The target is a PBP domain-containing protein from an Acidobacteriota bacterium.

Target sequence: MMIPRANTMFRILAVLSLCGCALWGQNVDVAVVVNPKNPVAILTLPALRKLFAGETRTWPGGTPVKLIIRAPGAHEREVVLRLLRLSEDEYARYWTTQAYRGEGTEPVAVFSNGMQKEAVLAIPGAIAVMDARDLKPGLKVMKIEGKLPGEEGYPLH

Starting minibinder sequence: QRLKFFFSLEELKFFAKLYARYMENPDDSDDSDISDEDREIYMKNFKKLFKKILRQYKEEEEEEEQ

Predicted structure:
């Protein structure tokens, strides 16, 4: 029986595919960063969602919350929209409604993590979400559900 | 009803300068696949918002001077 050798070729390809996936390590945590003067060090996921929905408008101590988001196409934006449980179209309508009702204006969108870093450092009350690999000294990183990026069980990817 | 802008005029001027600088010299640390065309769209959208807010502040100043 020399004919059924095709299964051996598929098994080899399957093993190589698994090895390839393991080598890439594409699970990249996204960090929540705030101005270093912000006294808050930890948030739950529901509290983070309320912040990015504009429902929580001030930090403890009275500093206004200043929302910054990545422009469409960035993974960090996808994470925020998933946190809010909104599509891009729903996000646009949500903030249009909030502005019409006088409840606030949408987050300022920027197109790089360099821009987010500069804004968070410059603006008291600023909060943004960025790829943990782009963290720079000086940013204050929030614990989410008691975890930092890179720790087991960290929830934002 | 009047729009509530959570960013101050100084903060918005900061963003305007930031946008101008990053359009001239994009920071390559961003691995997003945002095209130059999309980047221009977001610049235009920010400029429209900024001009609207600036006009509102200037109208308020003129009313106080009158």
């Amino acid at each position: 029986m020399m004919i059924p050798r095709a299964n051996t070729m598929f098994r080899i390809l399957a093993v190589l595919s698994l090895c390839g996936c393991a080598l890439w390590g594409q699970n990249v945590d996204v960090a929540v960063v705030v101005n270093p003067k912000n006294p808050v060090a930890i948030l739950t996921l529901p509290a983070l969602r309320k912040l990015f929905a504009g429902e929580t408008r001030t930090w403890p101590g009275g500093t206004p919350v200043k929302l910054i988001i990545r422009a469409p196409g960035a993974h960090e934006r996808e994470v925020v929209l998933r946190l809010l449980r909104l599509s891009e179209d729903e996000y646009a309508r949500y903030w249009t409604t909030q502005a019409y009702r006088g409840e606030g204006t949408e987050p300022v969108a920027v197109f790089s993590n360099g821009m987010q870093k500069e804004a968070v450092l410059a603006i008291p009350g600023a909060i943004a979400v960025m790829d943990a690999r782009d963290l720079k000294p000086g940013l204050k990183v929030m614990k989410i559900e008691g975890k930092l990026p890179g720790e087991e069980g960290y929830p934002l990817h | 009803q009047r729009l509530k802008f959570f960013f101050s005029l100084e903060e918005l001027k900061f963003f305007a300068k930031l946008y101008a600088r990053y359009m001239e010299n994009p920071d390559d640390s961003d691995d997003s696949d945002i095209s130059d065309e999309d980047r221009e769209i977001y610049m235009k959208n920010f400029k429209k918002l900024f001009k609207k807010i600036l006009r509102q502040y200037k109208e308020e100043e003129e009313e106080e001077e009158q």

All structures and effects on binding described here come from computation, not experiment.

## Variant 1

The Y42→T variant's predicted grip on the target is tighter than that of the starting design, the initial baseline. In binder helix 2, tyrosine lies against target A71 and P72, whereas threonine touches A71 and A109. Binder I34 also gains target G73 and A74, while Y19 loses target V110. The smaller side chain may let the helix settle closer. This variant becomes the baseline.

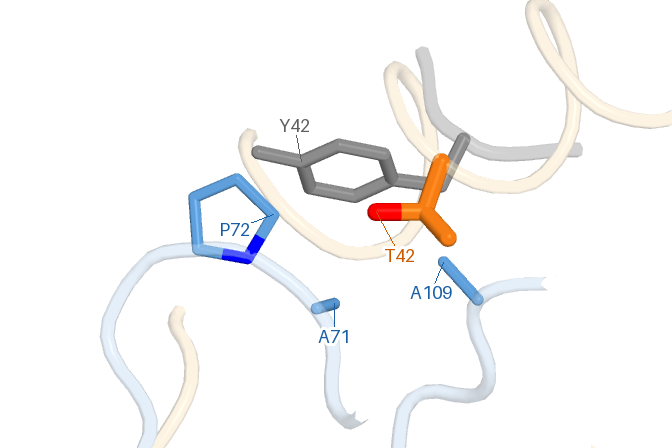
Y42→T with target A71, P72 and A109, showing the old side chain in gray, the new in orange and target residues in blue. These views use one predicted model apiece and draw its polar contacts as dashes; the text goes by what most predictions agree on, which may be fewer bonds.

## Variant 2

S29→N with D31→E is predicted to roughly preserve affinity. Binder loop position 29 makes no lasting target contact in either form, and the acid at 31 stays near the similarly charged target D134. Binder K4 gains target G102, but the baseline stands.

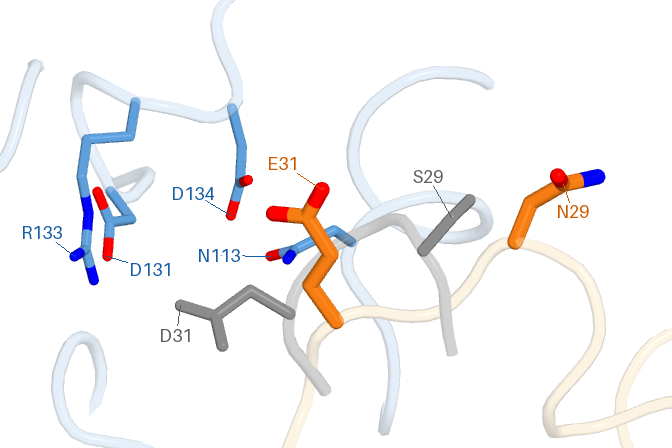
S29→N and D31→E with target N113, D131, R133 and D134.

## Variant 3

After L18→F, the binder is expected to bind much more loosely. Both side chains reach from helix 1 to target M115 and E118, but the neighbors suffer: binder Y19 loses M115, and Y22 loses target G114 and its hydrogen bond to E118. The ring appears too bulky for this site, and leucine is retained.

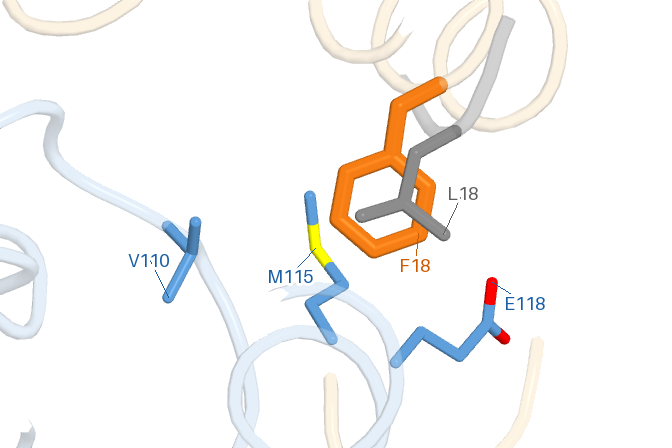
L18→F with target V110, M115 and E118.

## Variant 4

Computed affinity following F5→H and D33→I is about unchanged. Binder loop residue 5 trades target T105 for R57, and residue 33 gives up marginal contact with target G73, A74 and H75. New contacts, including a hydrogen bond from binder D27 to the target G114 backbone, may offset these losses. Neither replacement is kept.

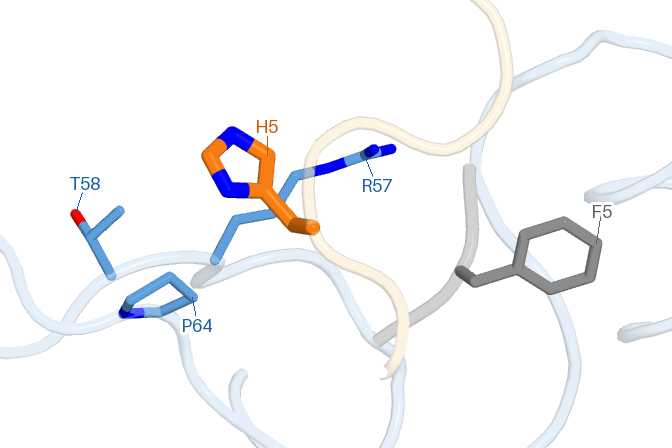
F5→H with target R57, T58 and P64, the old binder superposed on the new pose.

## Variant 5

The variant with K4→A and F14→H is expected to bind less tightly than the baseline. In helix 1, F14 covers target E118, A119, A122 and I123, while the smaller, more polar histidine keeps only A122. Binder loop residue 4 escapes the like charge of target R57 but loses its backbone hydrogen bond to T105. Either loss could be responsible, and both replacements are dropped.

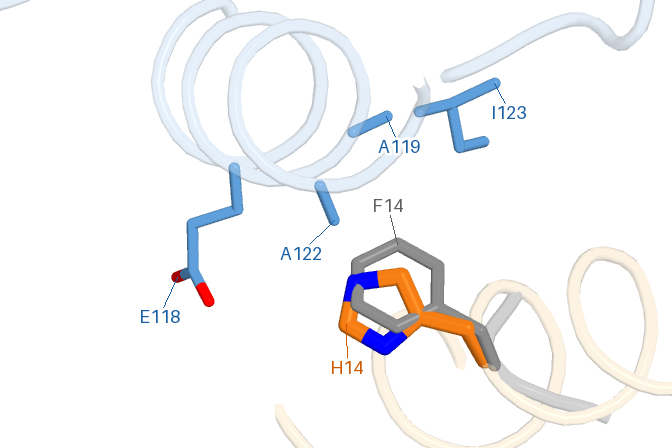
F14→H with target E118, A119, A122 and I123.

## Variant 6

Following D31→E alone, the modelled complex is about equally stable. The binder's aspartate lies near target D134, whereas the glutamate has no consistent partner. Separating these acids brings no evident benefit, and the baseline remains.

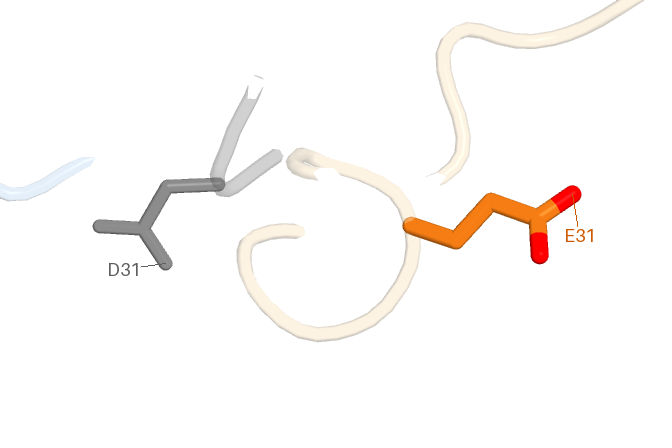
D31→E, the old binder superposed on the new pose, with no target residue near enough to draw.

## Variant 7

With F5→K and F7→V, the predicted grip is far looser. From the binder's N-terminal loop, F7 spans target K66, L67, V108 and I123, but valine only grazes K66 and V108. Lysine likewise retains little of F5's contact with target T105. Lost nonpolar coverage is a plausible cause, though the two effects cannot be separated. The pair is rejected.

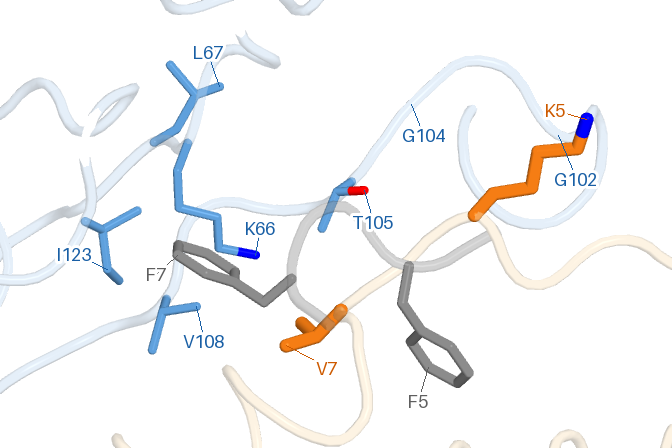
F5→K and F7→V with target K66, L67, G102, G104, T105, V108 and I123.

## Variant 8

F6→L with R39→N is predicted to reduce affinity sharply. At binder loop position 6, leucine keeps the backbone hydrogen bond to target K66 and the contact with T105, but loses W95. In helix 2, R39 rests against target F111, which the shorter asparagine no longer engages. Either loss may matter, and the baseline is unchanged.

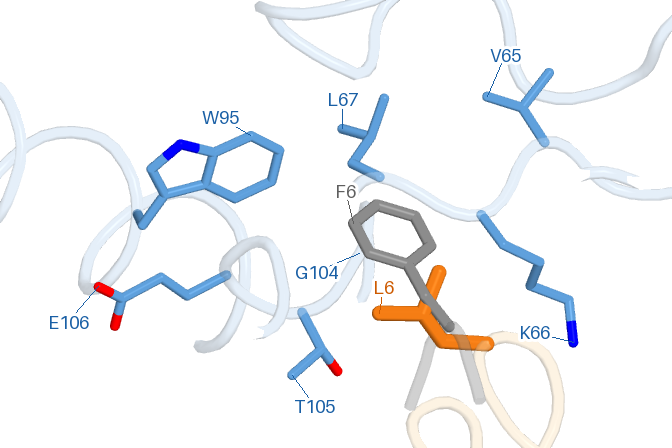
F6→L with target V65, K66, L67, W95, G104, T105 and E106.

## Variant 9

After E11→M and D30→S, the binder is predicted to bind far more loosely. In the baseline, E11 of helix 1 forms a salt bridge with target K66, and loop residue D30 forms one with target K136. Neither new side chain is charged, which may explain the result, but the complex is too uncertain to assign new contacts. Both replacements are discarded.

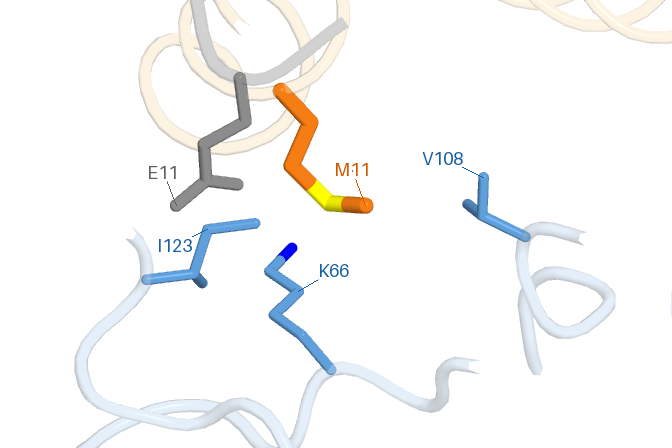
E11→M with target K66, V108 and I123.

## Variant 10

Predicted affinity following L3→S stays about the same. This binder loop leucine only brushes target T105 in the baseline, so little is apparently lost when serine makes no stable contact. Binder I53 takes up T105 as F5 leaves it. The replacement is not adopted.

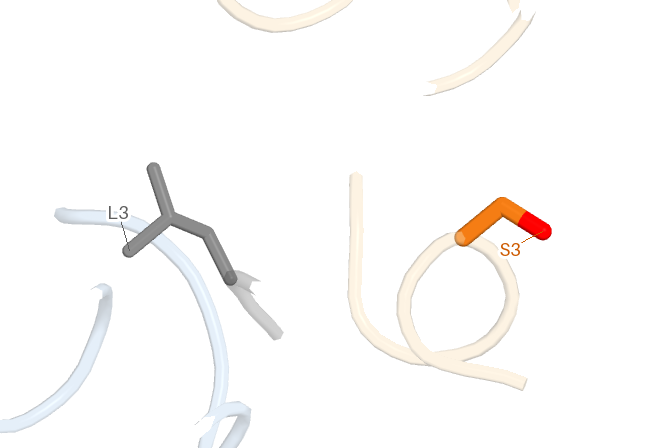
L3→S, the old binder superposed on the new pose, with no target residue near enough to draw.

## Variant 11

The variant with F6→L and I34→M is expected to bind more tightly than the baseline. Binder L6 again keeps its hydrogen bond to target K66 and loses W95. Loop residue 34 moves from target G73 and A74 to F111, whose ring suits a flexible, nonpolar methionine. Binder Y19 and T42 gain target V110, and L49 gains V108.

Since F6→L also occurs in variant 8, the opposite outcomes suggest that N39 is harmful, M34 is helpful, or both. This variant becomes the baseline.

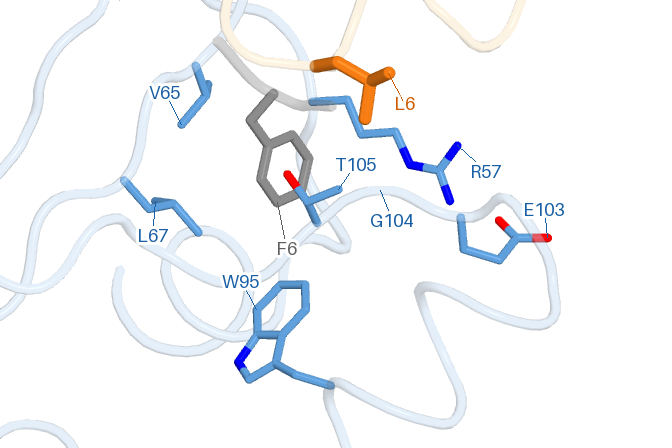
F6→L with target R57, V65, L67, W95, E103, G104 and T105.

## Variant 12

Following F5→R and L49→N, the modelled complex is much less stable. In helix 2, L49 contacts target E106 and V108, whereas the polar asparagine merely skims A109 and F111. Binder F5 lies against target R57, but arginine, possibly repelled, only brushes T105. The binder also repositions, so neither replacement can be singled out, and neither is kept.

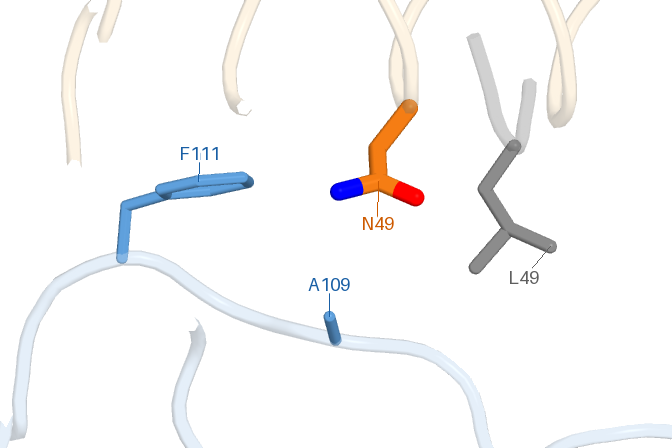
L49→N with target A109 and F111, the old binder superposed on the new pose.

## Variant 13

With D31→E and R39→M, the predicted grip is tighter. Methionine preserves the contact from helix 2 to target F111 without arginine's charge. Binder residue 31 loses a salt bridge to target R70 and its contacts with S112 and N113. The binder settles differently, bringing L3 against target A99 and T105.

D31→E alone is neutral in variant 6, which points to M39 as the source of the gain, although the baseline there differs. Both replacements enter the baseline.

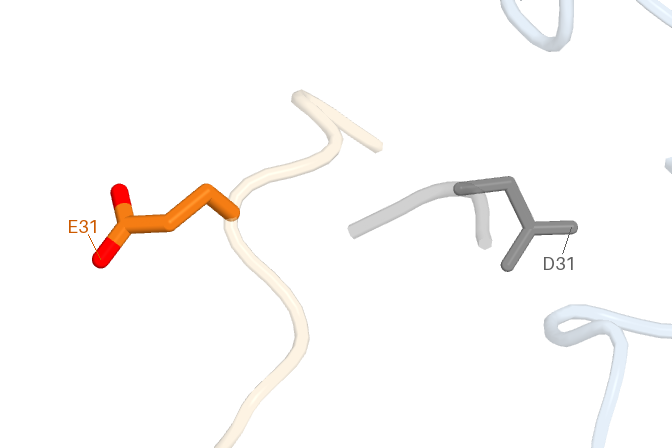
D31→E, the old binder superposed on the new pose, with no target residue near enough to draw.

## Variant 14

E11→Q with R21→K is predicted to reduce affinity. In helix 1, glutamine still touches target I123 but replaces the salt bridge to K66 with a hydrogen bond, while lysine keeps the salt bridge to target E118. Binder L3 and K4 also lose their hold on target T105. The missing charge at 11 is a plausible but untested explanation. The baseline holds.

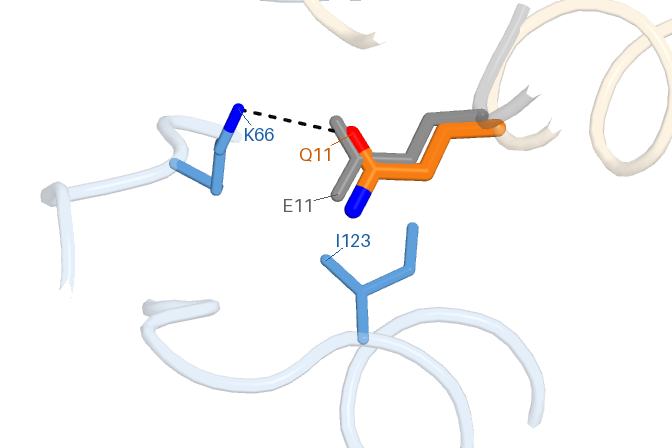
E11→Q with target K66 and I123.

## Variant 15

After L3→I and R21→E, the binder is predicted to bind more loosely. Isoleucine loses target A99 and keeps only slight contact with T105. At binder position 21, the salt bridge to target E118 gives way to two neighboring acids. Repulsion probably contributes, though L3→I may too. Neither is carried forward.

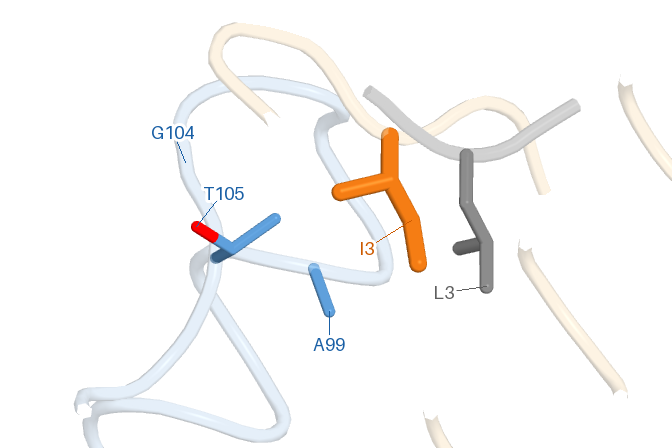
L3→I with target A99, G104 and T105.

## Variant 16

Computed affinity following E11→Q and Y19→V is far lower. Binder Y19, in helix 1, hydrogen-bonds to the target A109 backbone and lies against F111 and M115. Valine lacks both the hydroxyl and the reach, and glutamine again removes the charge facing target K66. No reliable binding arrangement emerges. The milder decline in variant 14 suggests that losing Y19 adds to the damage, and the pair is rejected.

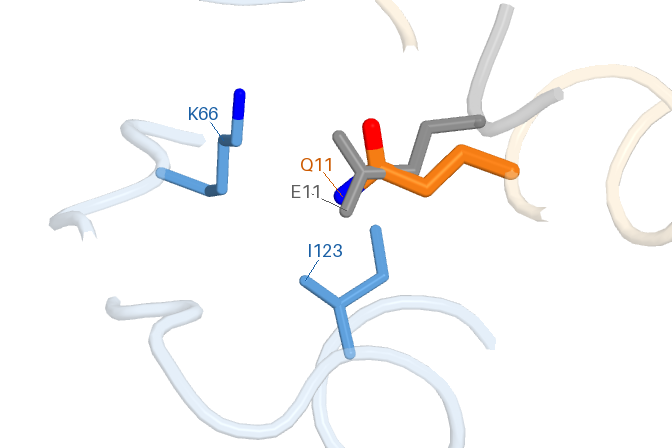
E11→Q with target K66 and I123.

## Variant 17

The E10→K variant is expected to bind less tightly than the baseline. Neither side chain at this helix 1 position consistently touches the target, so direct contacts do not explain the result. The binder's N-terminal loop does rearrange, with L3 leaving target A99 and T105, and F5 gaining R57 and T58. E10 is retained.

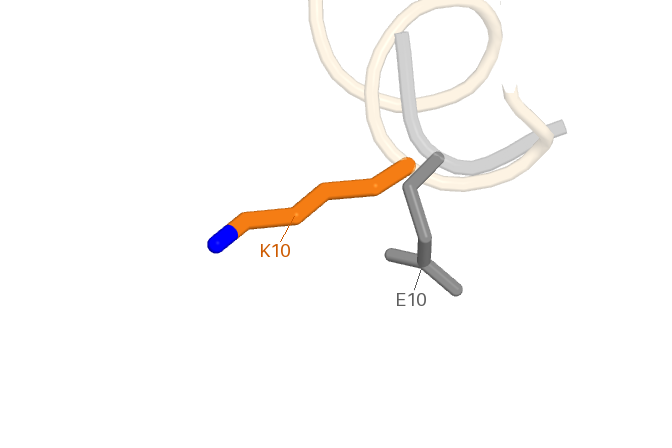
E10→K, with no target residue near enough to draw.

## Final design and target preferences

The best design is variant 13, which carries F6→L, D31→E, I34→M, R39→M and Y42→T and is predicted to bind far more tightly than the start. Its interface is modelled with confidence.

Final sequence: QRLKFLFSLEELKFFAKLYARYMENPDDSDESDMSDEDMEITMKNFKKLFKKILRQYKEEEEEEEQ

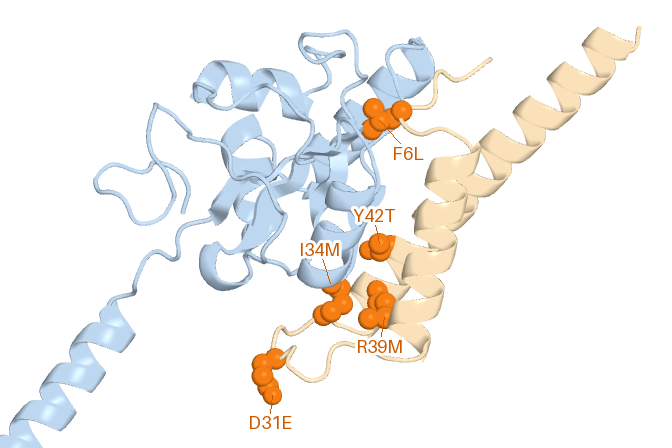
The final complex, with the target in pale blue, the binder in pale orange and side chains that differ from the start as orange spheres.

The predictions favor broad nonpolar coverage of two target regions. Binder F7, F14 and F15 share the surface around target V108, A119 and I123. Binder Y19, Y22, M23, M34, M39, T42 and M43 surround target F111, with methionine suiting positions 34 and 39 and a compact threonine preferred to tyrosine at 42. Leucine fits better than phenylalanine at 18, beside target M115.

Polar contacts complete the interface. The favored design has an acid at binder position 11 facing target K66, a base at 21 facing target E118, and hydrogen bonds from Y19 to the target A109 backbone and from the backbone of residues 4 and 6 to target T105 and K66.

The predictions argue against extra bulk at 18 and lysine at 10. With less certainty, because these replacements occur in pairs, they also disfavor shrinking F7, F14 or Y19, placing asparagine at 39 or 49, adding positive charge at 5, neutralizing E11 and reversing the charge at 21.